User: What surface does this nanobody cover on its target, a phage protein from Clostridium botulinum?

Target: MSMNADFQVILKKENDKGEIIDKPLTIVCQSKNPARMVDFHCECIGKNGQMLVGTFVEKAVEENLIVSPKNLIEQINESENVIELYAEIMKEVAEFSDNPKRYRLAKETSKLKDKEQSNK

Starting nanobody: QVQLVESGGGSVQAGGSLRLSCVASGDTSGVKNLGWFRQAPGKEREGVAALSSLLGITYYADSVKGRFTVSLDNAKNTVYLQMNSLKPEDTALYYCAARKGWFFFGGLPGFYDYWGQGTQVTVSA

In silico complex, binder last:
């Protein structure tokens, strides 16, 4: 049974007045078996050993490592902070894939801290 | 916490060689990615060479490929950068960096969590 986690990124969108506004977007990912994740990772490495950030995120959506939103690539490509979003999403997905259980625990702790602050 | 200490920097004439060392200490048990980065005055920090000790994958920037070699001595927790055929353009502050976890990000500095203070390399014409 796969393990799921979610994280939020902030899309920078231009409104009708030309102002840049923040739009939160929740991304849901699911664990894959470790052997597939090693192969997936190697498929995203270029000839010089560099991680191909765009390839990583696009394949993650295609292979259901990222399960929501399905139109993720369209949404981030329409944003003002496209490059930063690709990098951020890859980092979160990779950290989840390194240790899904630890990642989920860290996210639960962060959610509890945010809730405690808003109750003030 | 992981501490990284670089050594081996210095001044050399173009065409010369230097070998940098970086000793990792502290809680190194999860460190699978080690690399060398550099920053010249007025420029952004860039990846030079990096390796995954688990996957055996290496990264080299195009500007150093064929001249620089990254290697690791696991017994000493030390990563090396052998720099041959040095050019004035290689002048920079060189940093050692490490990441816990097995995903290898090559020369992307934003994905490395632990950093040394740097060692200066100066290459004169």
């Amino acid at each position: 049974m796969s393990m799921n986690a979610d994280f939020q990124v902030i899309l920078k969108k231009e409104n009708d007045k030309g102002e840049i506004i923040d739009k939160p977007l929740t991304i849901v990912c699911q664990s894959k078996n470790p052997a597939r994740m090693v192969d997936f990772h190697c498929e995203c490495i270029g000839k010089n050993g560099q991680m191909l950030v765009g390839t990583f995120v696009e394949k993650a959506v295609e292979e259901n490592l990222i399960v929501s939103p399905k139109n993720l690539i369209e949404q981030i490509n329409e944003s003002e902070n496209v490059i930063e979003l690709y990098a951020e999403i890859m980092k979160e997905v990779a950290e989840f894939s390194d240790n899904p259980k630890r990642y989920r625990l860290a996210k639960e702790t962060s959610k509890l801290k945010d809730k405690e602050q808003s109750n003030k | 916490q992981v501490q990284l200490v670089e050594s081996g920097g210095g001044s050399v004439q173009a065409g010369g060689s230097l070998r940098l060392s970086c000793v990792a200490s502290g809680d190194t048990s999860g460190v699978k990615n080690l690399g060398w980065f550099r920053q010249a005055p007025g420029k952004e920090r860039e990846g030079v060479a990096a390796l995954s000790s688990l996957l055996g994958i290496t990264y080299y920037a195009d500007s150093v490929k064929g001249r620089f070699t990254v290697s690791l001595d696991n017994a000493k927790n030390t990563v090396y950068l052998q720099m041959n055929s040095l050019k004035p353009e290689d002048t920079a502050l060189y940093y050692c960096a490490a990441r816990k976890g097995w995903f290898f990000f090559g020369g992307l500095p934003g994905f490395y969590d632990y950093w040394g203070q740097g060692t200066q390399v100066t290459v004169s014409a």

Reply: It covers a helical face, including target H41, F56, M90, A94 and D98, and a loop running through target N48, G49 and Q50. The binder's CDR3 makes most of the contacts, with CDR2 beside that loop. Numbering is sequential along each chain, not an antibody scheme. All structures and outcomes here are computed rather than measured.

User: Would changing the binder's I to K at position 57, Y to F at 59, F to V at 104 and G to V at 110 hurt its grip?

Reply: Yes, predicted binding is far weaker. Binder Y59 originally rests on the target loop and I57 grazes target I45, while the backbones of 104 and 110 hydrogen-bond to target H41 and K91. The mutant has no reliable pose, so the cause is unclear.

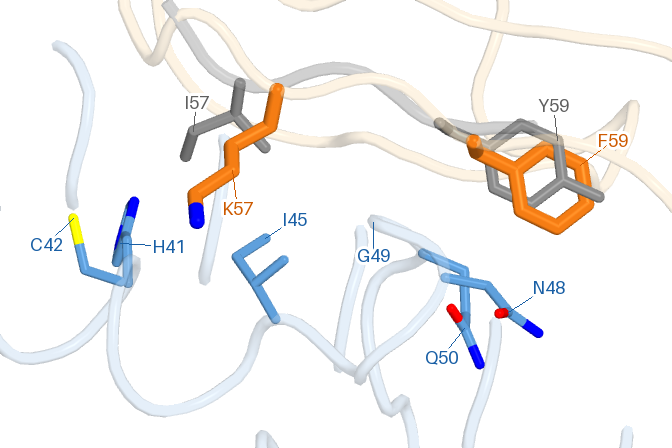
Positions 59 (Y to F) and 57 (I to K) near target I45 and N48, with old side chains gray, new ones orange and target residues blue. Dashes in these pictures mark polar contacts in a single prediction; the discussion ignores those that don't recur across predictions.

User: How do L to F at position 108 and G to W at 110 alter recognition?

Reply: Predicted recognition is about unchanged. Binder F108 keeps the contact with target Q50 and adds V53. Binder W110 lies against target A87 but gives up the backbone bond to K91, perhaps an even trade.

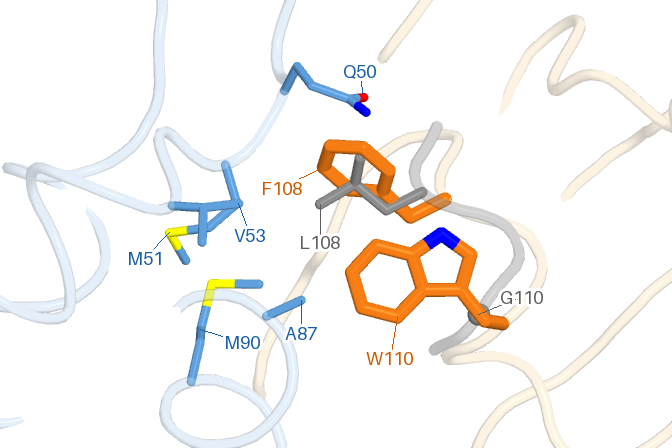
L to F at 108 and G to W at 110, with target Q50, V53 and A87.

User: Rate G to W at position 110 alone: helps, hurts, or neutral?

Reply: Neutral, by prediction. The bond to target K91 goes, and the ring only brushes A87 and K91. There seems to be room for bulk here. The starting nanobody remains the working design.

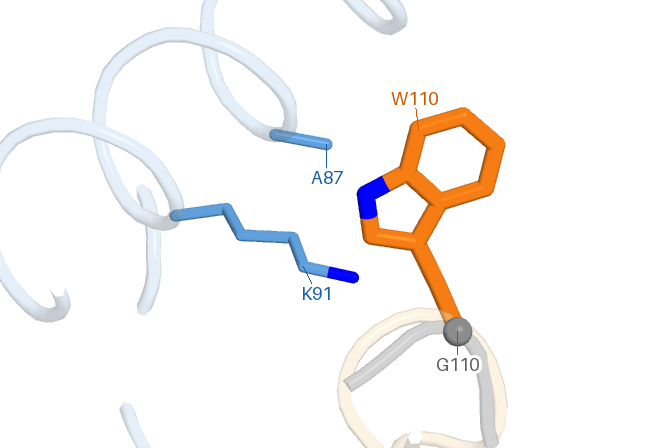
G to W at 110, with target A87 and K91.

User: Do Y to F at position 59 and F to M at 103 improve binding?

Reply: Yes, predicted binding improves, and this mutant becomes the working design. Binder F59 covers the same loop residues as tyrosine. Binder M103 drops target M37 and S97 but keeps H41, F56, A94 and the backbone bond to D98, while binder W102 gains a bond to D98's backbone. Flexible methionine may help its neighbour settle, though neither mutation is isolated.

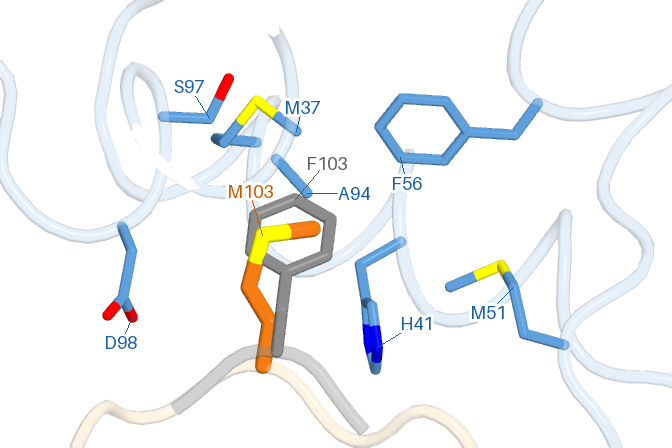
F to M at 103, with target H41, F56, A94 and D98.

User: Will F to L at position 59 let the binder engage more strongly?

Reply: No, it is predicted to engage far less strongly, with no dependable pose. Target N48, G49 and Q50 probably need a broad, flat ring against them, which branched leucine cannot supply.

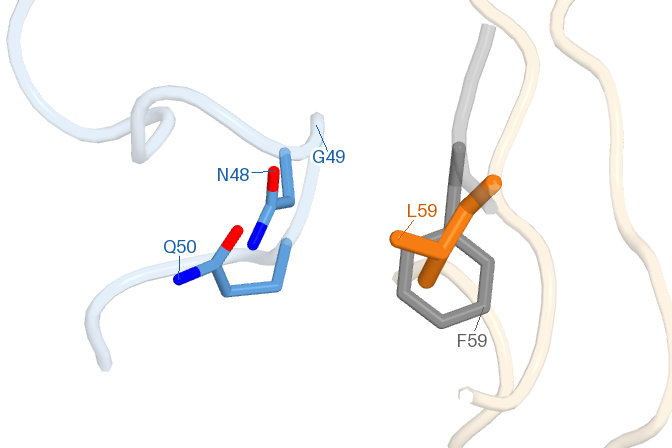
F to L at 59, with target N48, G49 and Q50.

User: Would F to Y at position 59, M to F at 103, F to H at 104 and G to D at 110 hurt its grip?

Reply: Yes, modelled binding weakens. Binder F103 touches more of the target, and H104 adds a bond to target G49's backbone. However, binder Y60 loses its backbone bond to target N48, and binder W102 its bond to the backbone of target D98. No single mutation can be blamed.

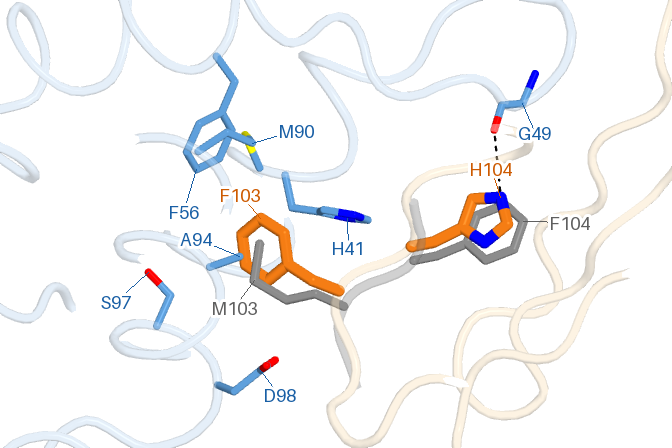
M to F at 103 and F to H at 104, with target H41, G49 and F56.

User: How do G to D at position 107 and L to F at 108 alter recognition?

Reply: Predicted recognition worsens. Binder G107's backbone bond to target Q50 disappears, and binder residues 108 and 59 also leave Q50. Since F108 was tolerated earlier, aspartate is the likelier cause, perhaps because the loop needs glycine's flexibility.

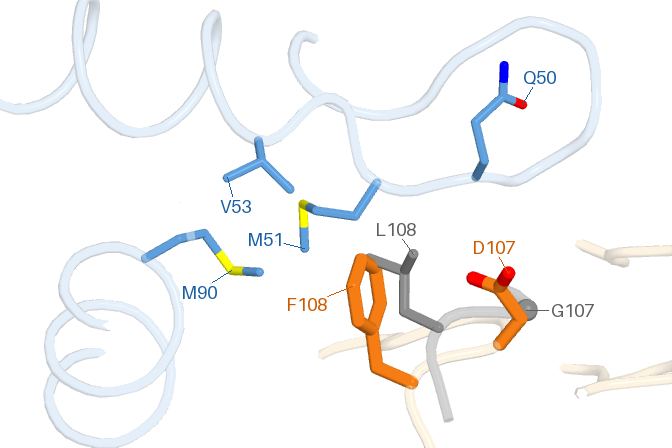
L to F at 108 and G to D at 107, with target Q50 and M51.

User: Rate F to M at position 105: helps, hurts, or neutral?

Reply: It helps in the prediction and joins the working design. Phenylalanine touches target M51, M90 and A94, whereas methionine keeps only M90. Binder W102 also shifts a backbone-directed bond from target D98 to S97. A pliable side chain may fit this greasy patch better, but the contacts alone don't explain the gain.

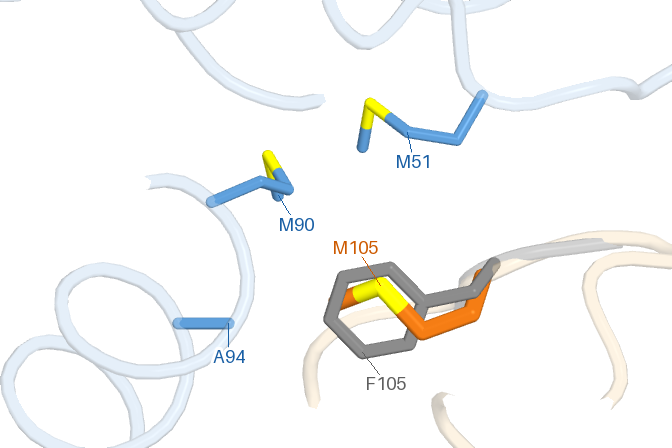
F to M at 105, with target M51, M90 and A94.

User: Does F to Y at position 59 improve binding?

Reply: No, it's predicted to be roughly neutral, so F59 stays. Both rings cover target N48, G49 and Q50, and the hydroxyl seems unimportant. That hints that M103 drove the earlier paired gain.

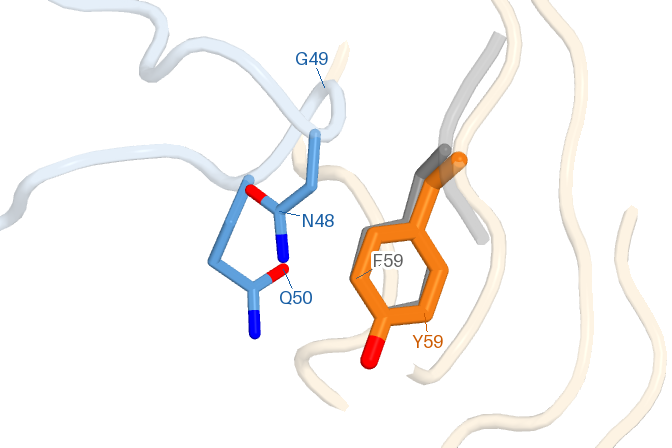
F to Y at 59, with target N48, G49 and Q50.

User: Will F to Y at position 59, G to A at 107, L to N at 108 and F to I at 111 strengthen engagement?

Reply: No, expected engagement is much weaker. Binder residues 107, 108 and 111, which held target Q50, M51, M90 and K91 between them, all lose steady contact. Y59 is harmless alone, which points toward these CDR3 mutations.

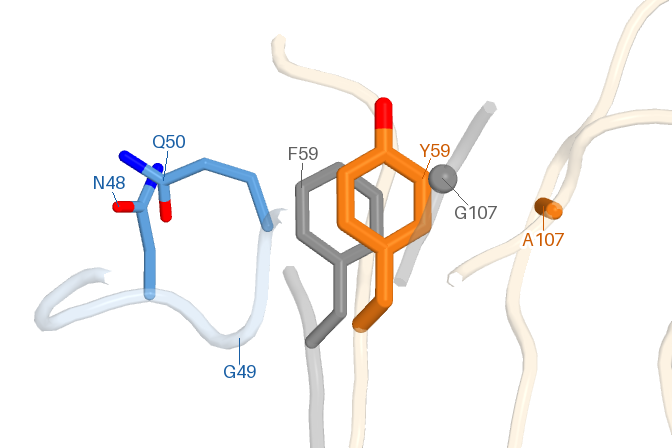
F to Y at 59 and G to A at 107, with target N48, G49 and Q50.

User: Would F to W at position 104 and G to K at 106 hurt its grip?

Reply: Yes, predicted binding falls sharply, and no convincing pose emerges. Binder F104 bonds to target H41 through its backbone, and binder G106 skims target G49, Q50 and M51. Either larger residue might crowd that space.

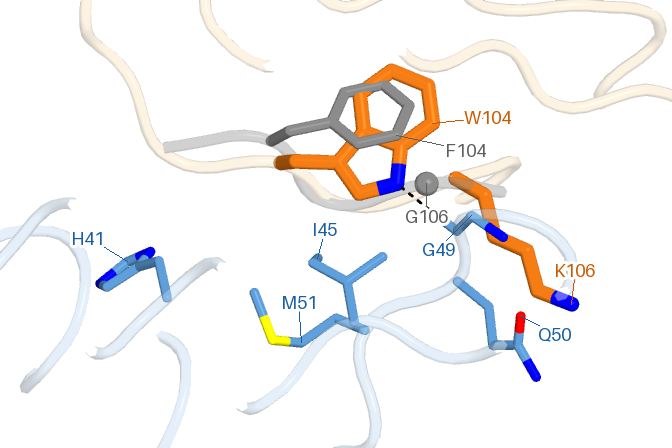
F to W at 104 and G to K at 106, with target H41, G49 and Q50.

User: How do I to A at position 57, G to N at 106, G to S at 107 and L to I at 108 alter recognition?

Reply: Predicted recognition is far worse, without a trustworthy pose. Both binder glycines beside target Q50 are replaced, possibly restricting the loop's shape, although the other mutations could contribute.

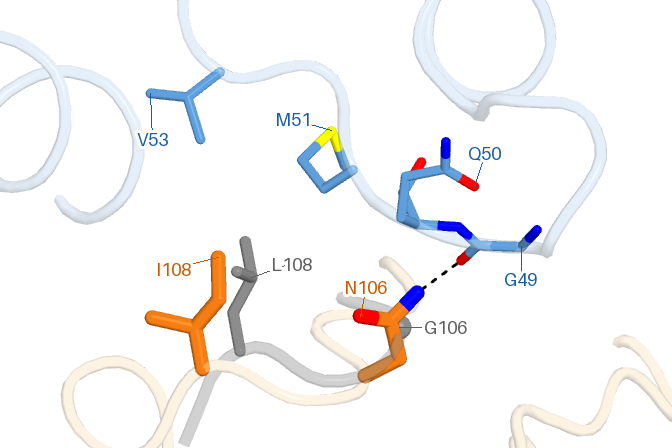
G to N at 106 and L to I at 108, with target Q50 and M51.

User: Rate L to M at position 55, I to V at 57, R to A at 99 and F to S at 104.

Reply: They are predicted to hurt badly, leaving the pose uncertain. Binder L55 and I57 touch the target only lightly. Removing binder R99, which forms a salt bridge with target D98, or the ring at 104 looks costlier, but that is inference.

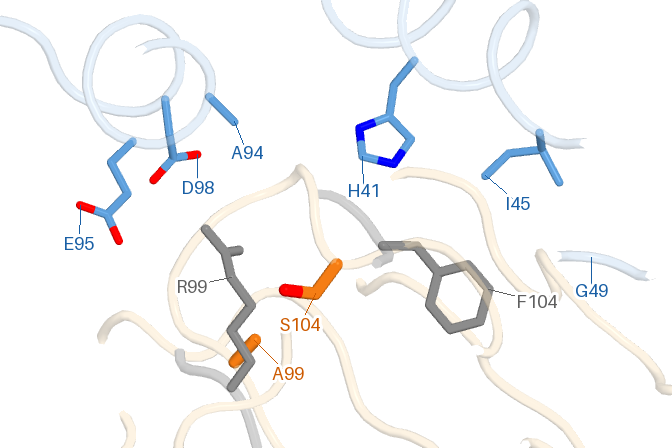
F to S at 104 and R to A at 99, with target H41 and D98.

User: Do R to Y at position 99, G to S at 101, G to D at 106 and L to Q at 108 improve binding?

Reply: No, they make predicted binding much worse, with no settled pose. The mutations remove the charge paired with target D98, replace two glycines and put a polar group beside target M51. Any of these could matter.

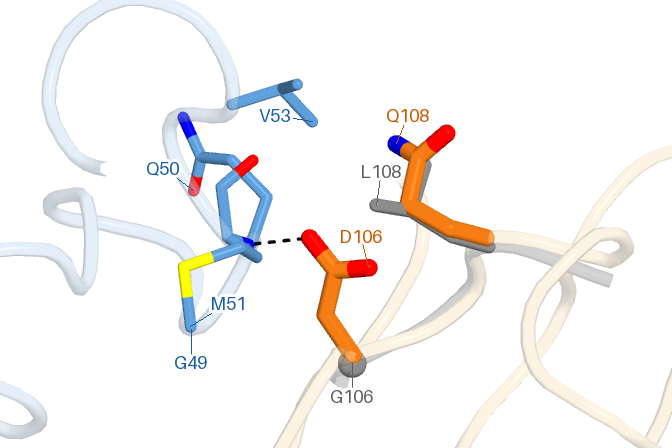
G to D at 106 and L to Q at 108, with target Q50 and M51.

User: Will M to F at position 103, F to Y at 104, L to F at 108 and G to W at 110 strengthen engagement?

Reply: Yes, predicted engagement is far stronger, and all four enter the working design. Binder F103 adds target M51, M90 and S97. Binder Y104 lies against target H41, I45 and G49, its hydroxyl probably making the new bond to G49's backbone. Binder F108 reaches target V53, and W110 covers A87, M90 and K91, taking over the last two from binder F111. Binder M105 gains a backbone bond to target M51.

F108 and W110 were neutral earlier, and F103 appeared in a weaker mutant, so Y104 or the combination may be responsible.

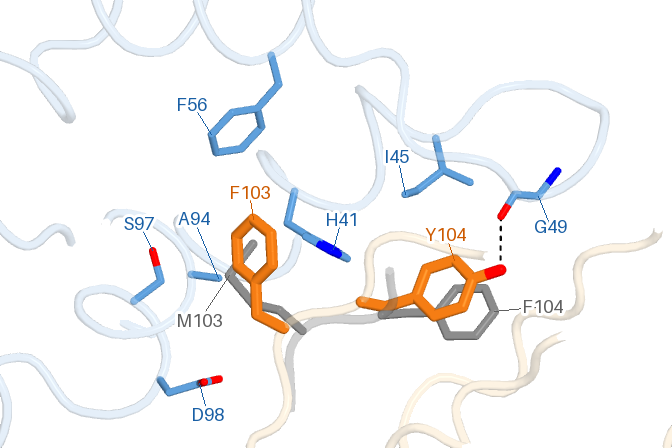
M to F at 103 and F to Y at 104, with target H41, I45, G49 and F56.

User: Would G to D at position 101 hurt its grip?

Reply: Yes, predicted binding weakens greatly. Binder G101 only grazes target D98, and aspartate puts a like charge beside it. Binder W102 loses its packing on target S97 and D98, and binder R99 approaches positively charged target R102. Repulsion apparently outweighs new salt bridges from binder D101 to target R102 and binder R99 to target E95.

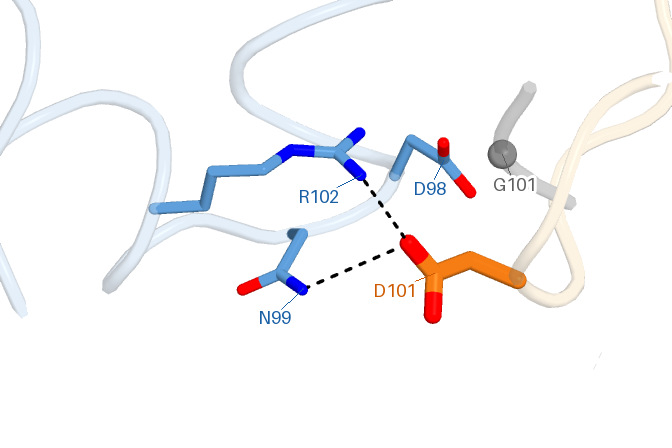
G to D at 101, with target D98, N99 and R102.

User: Which design is best overall, and what does this target want?

Reply: The working design, carrying F59, Y104, M105, F108 and W110, is predicted to bind far better than the start.

Final nanobody: QVQLVESGGGSVQAGGSLRLSCVASGDTSGVKNLGWFRQAPGKEREGVAALSSLLGITFYADSVKGRFTVSLDNAKNTVYLQMNSLKPEDTALYYCAARKGWFYMGGFPWFYDYWGQGTQVTVSA

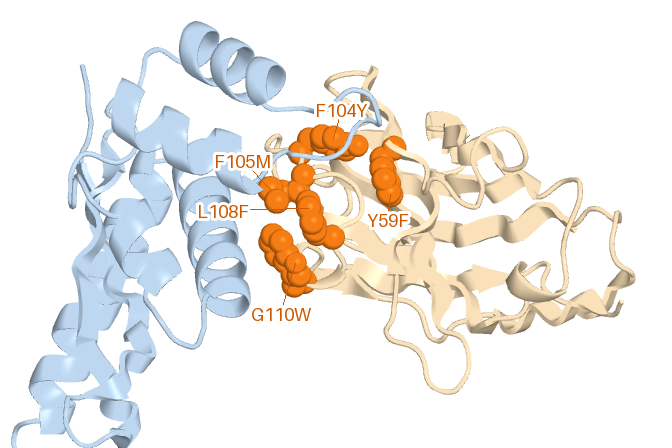
The whole final complex, with the target pale blue, the binder pale orange and side chains that differ from the start as orange spheres.

The predictions favor an aromatic ring at binder position 59, either F or Y, against the target's N48 to Q50 loop. On the helical face, they favor a hydrophobic CDR3 core: W102 and F103 around target H41, and flexible M105 against target M90. Binder Y104, F108 and W110 extend that coverage, though their benefit appears only as a group with F103.

Near target D98, they favor keeping binder R99 and avoiding an acid at 101. They also disfavor leucine at 59 and, less certainly because other mutations always come along, polar residues at 108 or replacements for the glycines at 106 and 107.